# Designing a minibinder against a Micromonospora SMI1 / KNR4 family protein

The target was an SMI1 / KNR4 family protein from an unclassified Micromonospora.

Target sequence: MLSGELVERLEKAVGRYGAGIPSPPAETVAALATVGVLPTPDYVEFVARFGGCYVGMPVYGLRNSHLLEAVSCVDLTLRYRRDGWPGTGTGLVIAIDGTGDPIVLDADGVIRRPEHDSATSTVLAPSFHALLDRYVDDWAG

Starting minibinder: MSRSIRRLLRGFRYEFGFLMRMLDFGAENGENSEEFLVKFPQKLSRFPREFGRKFERIKKRERKKK

The two are predicted to dock like this:
């Protein structure tokens, strides 16, 4: 679950950059099941509140604000999997970093950034909540 | 072209698309915040340098592998 303090910070960012189209939790769970992903409650809550949007980093949902490409997190995940990008086969791609590397919500809830040229990944955050907390005020990305 | 280079180029294209959408957002919405006008150009200027570093890293790995 997202803390009240984080939600207030997210609302400020969303007010500045625009919301996506909120998606009900059941819709999000069903969509993610099509790519074999069971999402964490904090990601489901984010999408239910804001849809996909930019909040100091881009976060892809089912239907995103116009600031993000009109691609769902499901289709974005399939895009990286089709490219054969290491480390994208079992998680959900929820964002793209400042160099085009995918940011993956893995089955263990940990946020990882797999490198394009090796089997290694960087752990960016222990959870989606922690990822948002780190980046919500960061203009530099 | 190696698979690593192809992935790097595809990743570059994805992020470049996002940066162009940020530019359009600023123009369309009259965004004139000094934070946007200062920080976004810095982000845009760093992007080619980070691409170059990743490209050089691939070249080093491929040389060492040989």
């Amino acid at each position: 679950m997202l803390s009240g303090e984080l939600v207030e910070r997210l609302e400020k960012a969303v007010g500045r950059y625009g919301a996506g189209i909120p998606s009900p939790p059941a819709e999000t769970v069903a969509a993610l099941a099509t790519v074999g992903v069971l999402p964490t409650p904090d990601y489901v809550e984010f999408v239910a509140r804001f849809g996909g949007c930019y909040v100091g980093m881009p976060v892809y949902g089912l239907r995103n604000s116009h600031l993000l490409e009109a691609v769902s997190c499901v289709d974005l995940t399939l895009r990286y999997r089709r490219d054969g990008w290491p480390g994208t086969g079992t998680g959900l791609v929820i964002a793209i970093d400042g160099t085009g590397d995918p940011i993956v919500l893995d089955a263990d809830g940990v946020i990882r950034r797999p490198e394009h040229d090796s089997a290694t990944s960087t752990v960016l955050a222990p959870s989606f909540h922690a990822l948002l907390d780190r980046y919500v005020d960061d203009w530099a990305g | 072209m190696s698979r690593s280079i192809r992935r790097l180029l595809r990743g570059f294209r994805y992020e470049f698309g996002f940066l162009m959408r940020m530019l359009d957002f600023g123009a369309e919405n009259g965004e004139n915040s000094e934070e946007f006008l200062v920080k976004f150009p810095q982000k845009l200027s760093r992007f080619p340098r980070e691409f170059g570093r990743k490209f050089e890293r691939i070249k080093k790995r491929e040389r060492k592998k040989k």

Every structure and binding effect described here was predicted by computation, not measured.

## The two helices and the target's Gly98–Thr99 loop

Trial 1 introduced E15D, M22F and F47G into the starting binder, the first working design. Per the model, they probably lowered affinity. In the binder's helix 1, Glu15 had rested on target Gly98 and Met22 on target Leu67, while Phe47 in helix 2 grazed target Gly98 and Thr99. The variant could not be placed reliably. A shorter acid, a rigid ring or a helix-destabilizing glycine might each have been responsible.

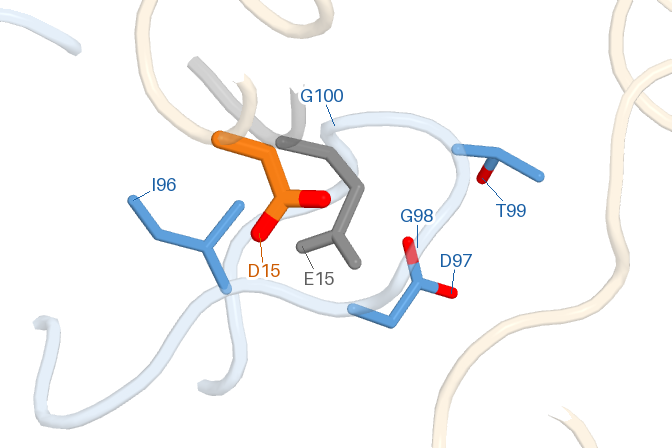
E15D is shown beside target residues Ile96 to Gly100, with the old side chain gray, the new one orange and the target's residues blue. Here and below, any dashes link polar atoms that lie close in one sampled model; some don't hold up in repeat predictions, and the text doesn't count them.

Trial 2 combined R10N, F47S and E50L, and predicted recognition of the target was poorer. Binder Arg10 had formed a salt bridge with target Asp83, which neutral asparagine cannot reproduce. Binder Glu50 had lain against target Thr99, near Phe47. No dependable pose emerged, so the lost charge pair was only one possible cause.

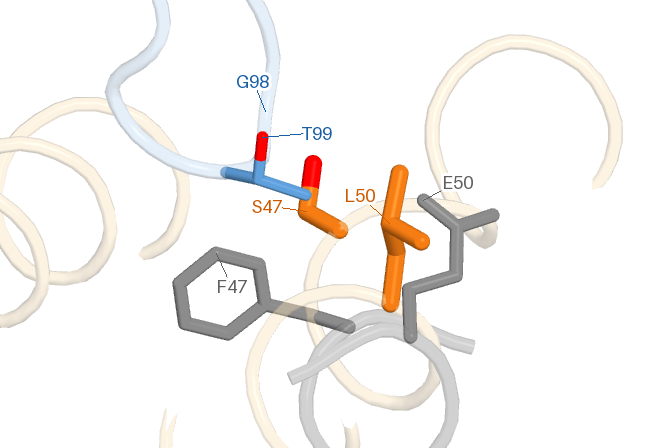
E50L and F47S are shown near target Gly98 and Thr99.

Trial 3 made M22L, I58P and R61N. In silico, affinity declined relative to the working design. Besides changing the binder's contact with target Leu67, these mutations replaced Ile58, which covered target His116 and Asp117, and Arg61, which paired with target Glu115 and Asp117. The binding mode became uncertain. Proline lacks a backbone amide hydrogen and may have disrupted helix 2.

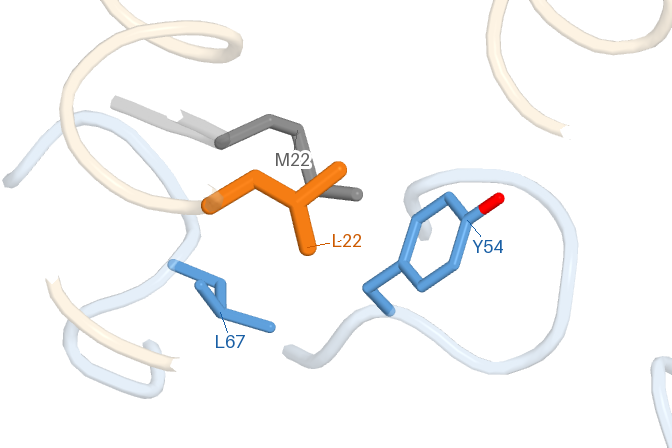
M22L is shown with target Tyr54 and Leu67.

Trial 4 carried F25Y, E35D and F47Y, and was predicted to be about as effective a binder as the working design. Binder Tyr25 kept the ring contacts with target Tyr17 and Leu67 and added a hydrogen bond to the backbone of target Arg16. The shorter Asp35 gave up the binder's links to target Arg16 and Trp139 for a hydrogen bond to Tyr17, and binder Tyr47 settled on target Gly98. Gains and losses may have cancelled, and the mutations were not kept.

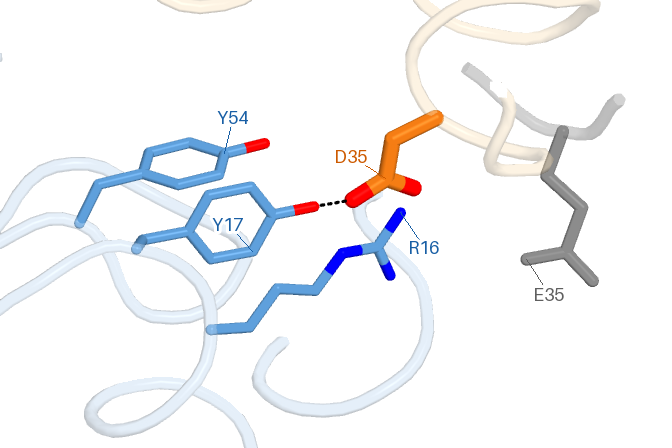
E35D is shown near target Arg16, Tyr17 and Tyr54, with the old binder laid onto the new pose.

## Around the target's Asp83, Leu67 and Trp139

Trial 5 introduced R7Y, G26D and F47E, which probably boosted affinity according to the model. Binder Arg7 had hydrogen-bonded to the backbone of target Gly84 and His116. Tyr7 instead laid its ring against target Asp83, Trp85 and His116. Farther along helix 1, Gly26 had made no lasting contact, whereas Asp26 formed a salt bridge with target Arg16. Binder Glu47 only brushed the target. The aromatic packing and new charge pair were plausible contributors, and all three mutations entered the working design.

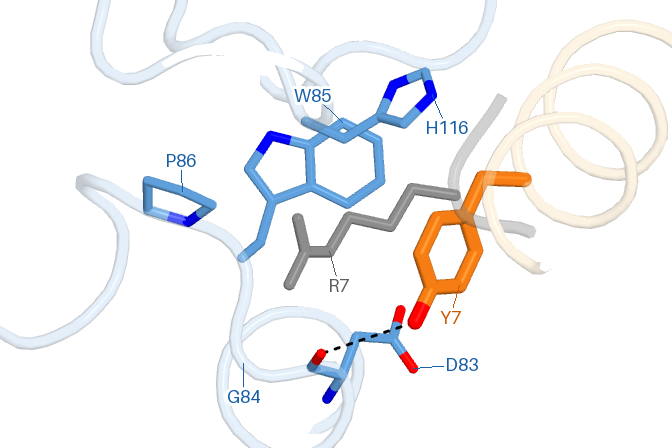
R7Y is shown among target Asp83, Trp85, Pro86 and His116.

Trial 6 combined R21Q, F51Y and K54M, and modelled recognition was much poorer. Binder Arg21 had hydrogen-bonded to the backbone of target His66 and Leu67 and paired with Glu69. Binder Lys54 had hydrogen-bonded to target Thr99 and paired with Asp101, while Phe51 hardly reached Thr99. The variant had no trustworthy pose, perhaps because two positive charges facing target acids were removed at once.

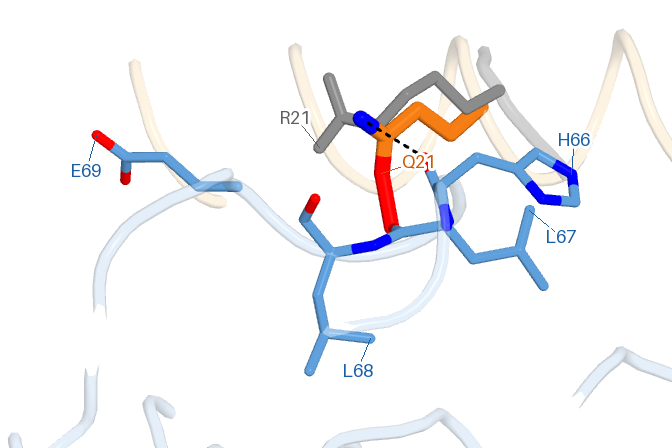
R21Q is shown beside target His66, Leu67, Leu68 and Glu69.

Trial 7 made R3V, A27I and R61A, and computed affinity improved over the working design. Arg3, at the start of the binder's helix 1, had only skimmed target Asp83, but compact, nonpolar Val3 fitted against Asp83, Trp85 and His116. Binder Ile27 made no stable contact, and Ala61 gave up a salt bridge with target Asp117. The pose also shifted, and binder Arg6 took over from Arg10 in pairing with target Asp83. The gain may therefore have reflected a reseated helix. All three mutations were carried forward.

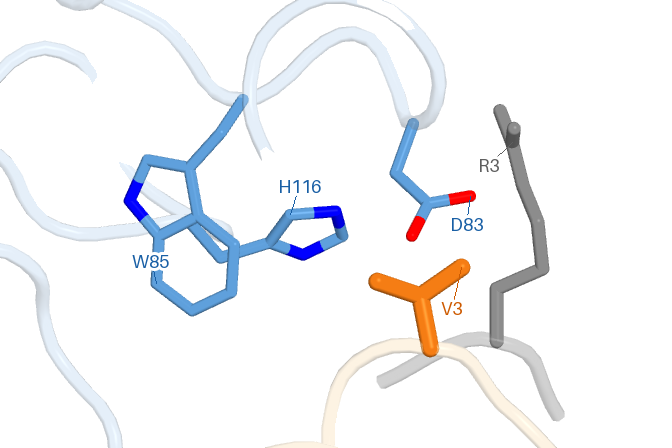
R3V is shown with target Asp83, Trp85 and His116.

Trial 8 changed helix 2 with K43H and E47L, giving a stronger predicted binder. Binder Lys43 had scarcely met target Trp139, whereas the ring of His43 lay against it. Leu47 lost the binder's faint contact with target Gly98. Elsewhere, binder Tyr14 reached target Ile96, and Arg21 regained its backbone hydrogen bonds to target His66 and Leu67. Better coverage of the tryptophan was a reasonable but unisolated explanation. The pair joined the working design.

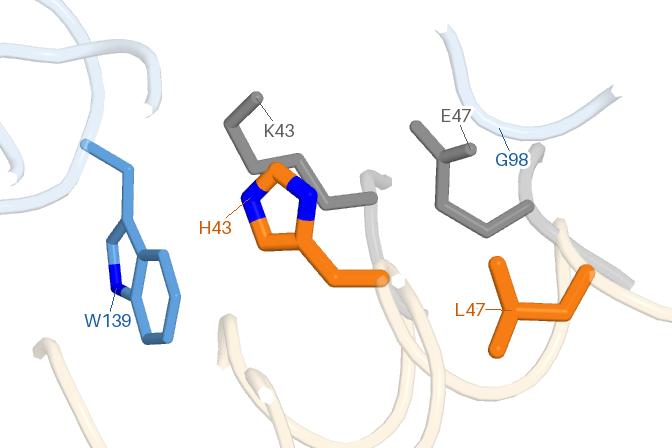
K43H and E47L are shown with target Trp139 and Gly98.

## Helix 1 and the surface near the target's Tyr17

Trial 9 introduced L8A, R10E and M22L. The model indicated that they probably lowered affinity sharply. Binder Ala8 was too short to retain much of leucine's contact with target Thr99. Glu10 removed a positive charge from beside target Arg79 but found no partner. Binder Leu22 kept methionine's contacts with target Tyr17, Tyr54 and Trp139 and added Leu67. With neighboring contacts to target Ile96 and Pro58 also lost, helix 1 appeared less well seated.

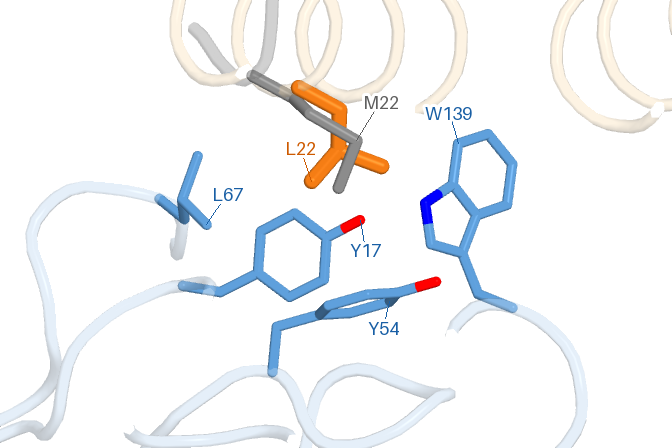
M22L is shown among target Tyr17, Tyr54, Leu67 and Trp139.

Trial 10 combined R6F, K39I and K65I, and predicted recognition was far poorer. Binder Phe6 lost arginine's salt bridge with target Asp83, although Arg10 picked up that partner. Binder Ile39 extended its contact from target Trp139 to Ala140 and Gly141, while Ile65 lost a marginal contact with target Asp117. Binder Val3 also left target Trp85 and His116, suggesting that a loosened start of helix 1 outweighed the extra packing.

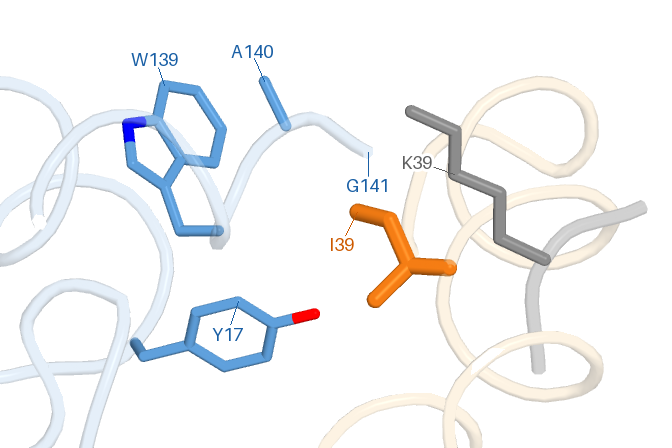
K39I is shown near target Trp139, Ala140 and Gly141.

Trial 11 made L8F, R10E and R21F. In silico, affinity fell well below that of the working design. Binder Phe8 still met target Thr99, and Glu10 again found no partner. Binder Phe21 leaned on target Tyr17 and Leu67 but could supply neither arginine's hydrogen bonds nor its salt bridge with target Glu69. That loss was a likely cost. However, both R10E variants fared badly, so the charge reversal was also suspect, despite removing an apparent repulsion.

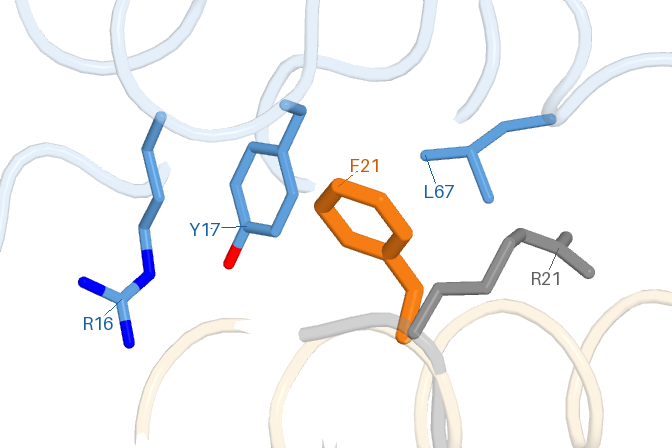
R21F is shown near target Arg16, Tyr17 and Leu67, with the old binder laid onto the new pose.

Trial 12, with L19N, F25Y and E35S, gave a much weaker predicted binder. Binder Tyr25 again hydrogen-bonded to the backbone of target Arg16, and also touched His66. Ser35 lost a glancing contact with target Trp139, and binder Met22 and Phe36 left that ring too. Binder position 19 had no persistent target contact in either form, but replacing leucine with polar asparagine may have disturbed packing between the binder's helices.

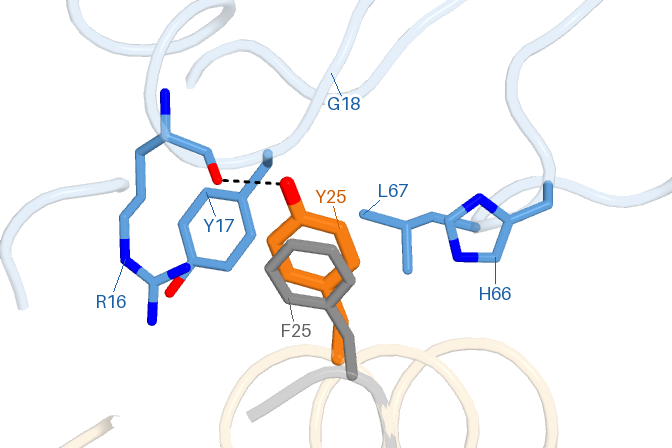
F25Y is shown with target Arg16, Tyr17, His66 and Leu67.

## Helix 2 beside the target's Thr99 and Asp101

Trial 13 introduced E50Q, K54Y and A61L, which probably lowered affinity greatly, per the model. Binder Glu50 had been at the fringe of target Thr99, and Ala61 had come to rest on target Asp117. Between them, binder Lys54 had lain along Thr99 and paired with target Asp101, a salt bridge that tyrosine cannot form. The variant found no convincing placement.

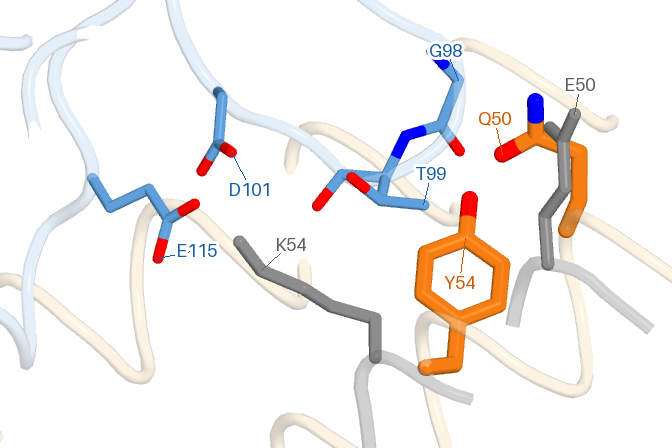
K54Y and E50Q are shown near target Thr99, Asp101 and Glu115, with the variant laid onto the earlier design's pose.

Trial 14 combined F36W, H43V and K54L, and computed recognition was much poorer. Binder Phe36 and His43 had both contacted target Trp139, and the mutations enlarged one while shrinking the other. The pose was again unresolved. Methionine, tyrosine and leucine at binder position 54 had now all accompanied this result. That suggested a need for positive charge beside target Asp101, although the lysine was never changed alone.

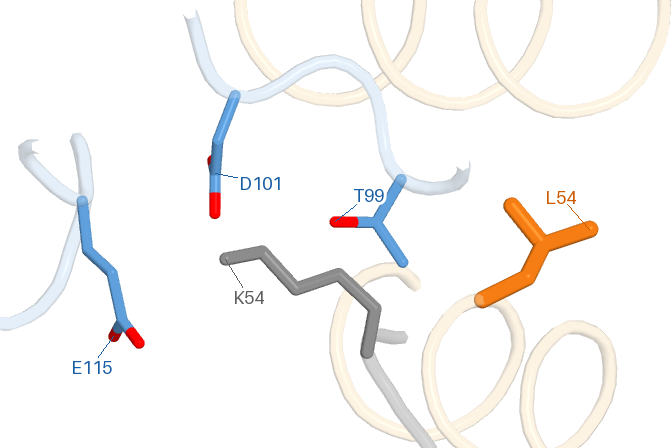
K54L is shown with target Thr99, Asp101 and Glu115.

## Along helix 1, from the target's His116 to Arg16

Trial 15 made S4P, F18L and F25N, and modelled affinity improved over the working design. Binder Pro4 traded serine's hydrogen bonds to target His116 and Asp117 for packing on His116. Proline is generally easier to accommodate in a helix's first turn than in its middle. Binder Leu18 preserved phenylalanine's contacts with target Tyr54, Pro58 and Leu67, while Asn25 stayed on target Tyr17 and hydrogen-bonded to the Arg16 backbone. The smaller side chains may have allowed a closer fit, since binder Phe12 regained a backbone hydrogen bond with target Gly98 and Lys54 added a salt bridge to target Glu115. All three mutations were retained.

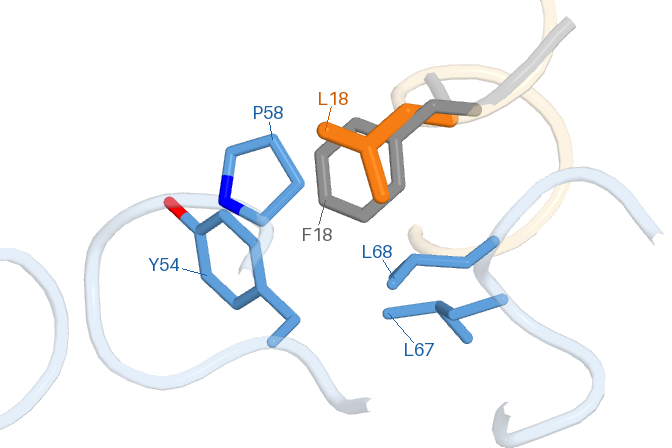
F18L is shown among target Tyr54, Pro58, Leu67 and Leu68.

Trial 16 carried M22L, R46K and E50A, and was predicted to bind about as well as the working design. Binder Leu22 held target Tyr17, Tyr54 and Trp139 but lost Leu67, and neighboring Asn25 and Asp26 lost contacts with Tyr17. Binder positions 46 and 50 contributed little contact before or after. Leucine thus seemed tolerable at position 22, suggesting that the earlier M22L variants had suffered from their other mutations. The working design was unchanged.

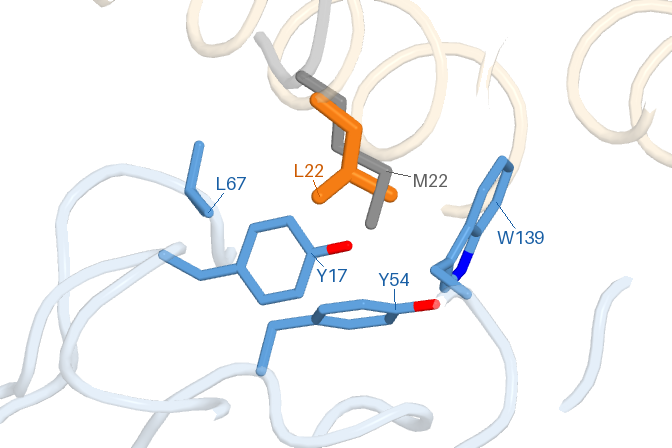
M22L is shown with target Tyr17, Tyr54, Leu67 and Trp139.

Trial 17 introduced E15M, E31M and L47E. According to the model, they probably lowered affinity. Binder Met15 extended the contact with target Gly98 to Asp97, Met31 reached from the binder's loop to target Arg16, and Glu47 grazed Gly98. Meanwhile, binder Tyr14 lost target Arg79 and Ile96, and Arg21 lost its hydrogen bond to target His66. The added contacts apparently did not compensate.

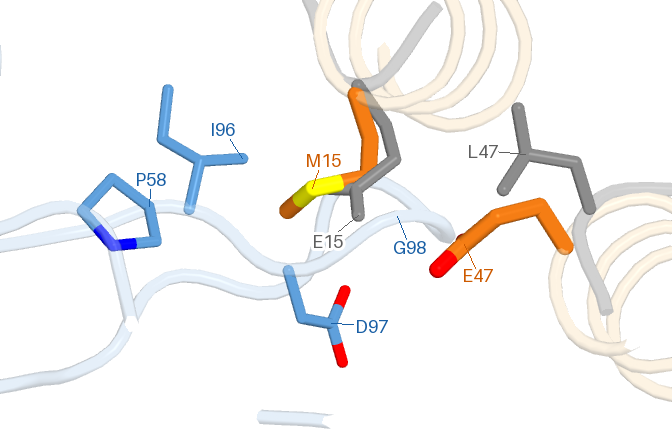
E15M and L47E are shown near target Pro58, Ile96, Asp97 and Gly98.

Trial 18 combined V3Y, N25D and F40M, and predicted recognition was far poorer. The bulkier binder Tyr3 hydrogen-bonded to target His116 and the Asp83 backbone but lost valine's contact with Trp85. Binder Asp25 turned from target Arg16 and Tyr17 toward His66, and Asp26 also lost Tyr17. Binder Met40, like phenylalanine, only edged target Trp139. Both ends of helix 1 had thus given up aromatic partners, which may explain the decline.

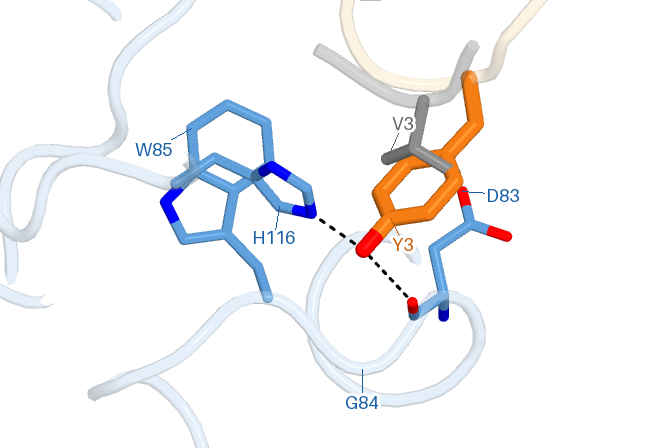
V3Y is shown with target Asp83, Gly84, Trp85 and His116.

Trial 19 made M20Y and N29M, and computed affinity dropped far below that of the working design. Neither binder position engaged the target steadily before or after, so direct contacts did not explain the result. An indirect effect on helix 1 was possible, as binder Leu18, Arg21 and Met22 lost interactions with target Pro58, Glu69 and Leu67, respectively.

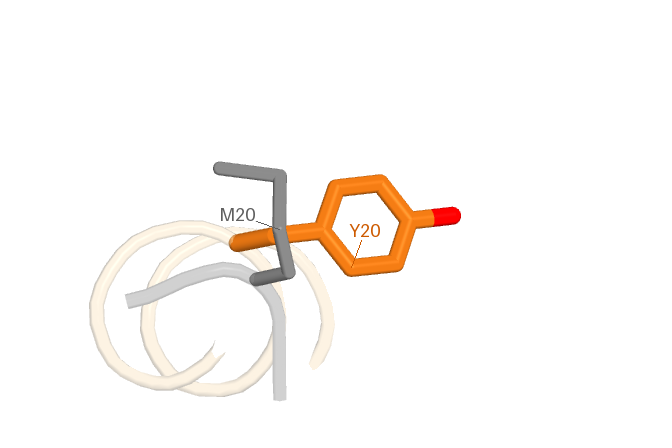
M20Y is shown with no target residue close enough to be drawn.

## The complete interface

The best design came from trial 15. It carried R3V, S4P, R7Y, F18L, F25N, G26D, A27I, K43H, F47L and R61A, had a confidently modelled interface, and was predicted to bind far better than the starting design.

Final sequence: MSVPIRYLLRGFRYEFGLLMRMLDNDIENGENSEEFLVKFPQHLSRLPREFGRKFERIKKAERKKK

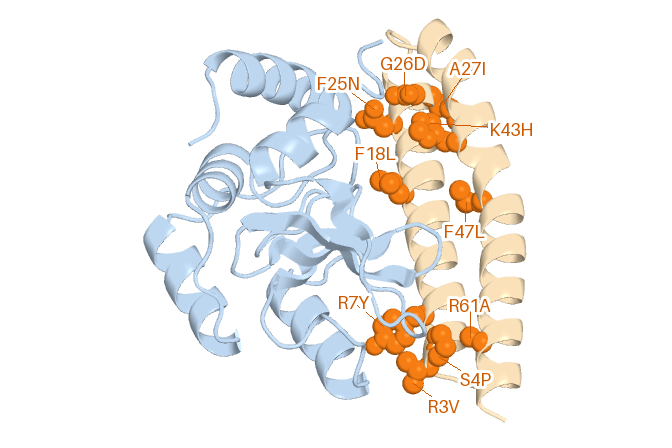
The whole final complex is shown with the target pale blue, the binder pale orange and the side chains that differ from the start as orange spheres.

Because the mutations came in groups, preferences at single positions remain inferences. At the start of the binder's helix 1, the predictions favor compact nonpolar Val3 and Pro4 against target His116, with Val3 and aromatic Tyr7 on Trp85 and positive Arg6 beside Asp83. In the middle, they favor binder Tyr14 on target Ile96 and Arg79, hydrophobic residues at positions 18 and 22 against target Tyr54 and Leu67, and Arg21 to engage target Glu69 and the adjoining backbone. At the far end, they favor neutral, polar Asn25 and acidic Asp26 facing target Arg16 and Tyr17.

In helix 2, the predictions favor binder Phe36, Lys39 and His43 around target Trp139, and positive Lys54 and Arg57 beside the acidic patch of target Asp101 and Glu115. They weigh against removing the positive charge at binder positions 6, 10, 21 or 54, placing proline within helix 2, or substituting tyrosine for Val3. They also discourage gaining new contacts at the expense of established ones, and assuming that binder positions without target contacts, such as 19, 20 and 29, are free to change.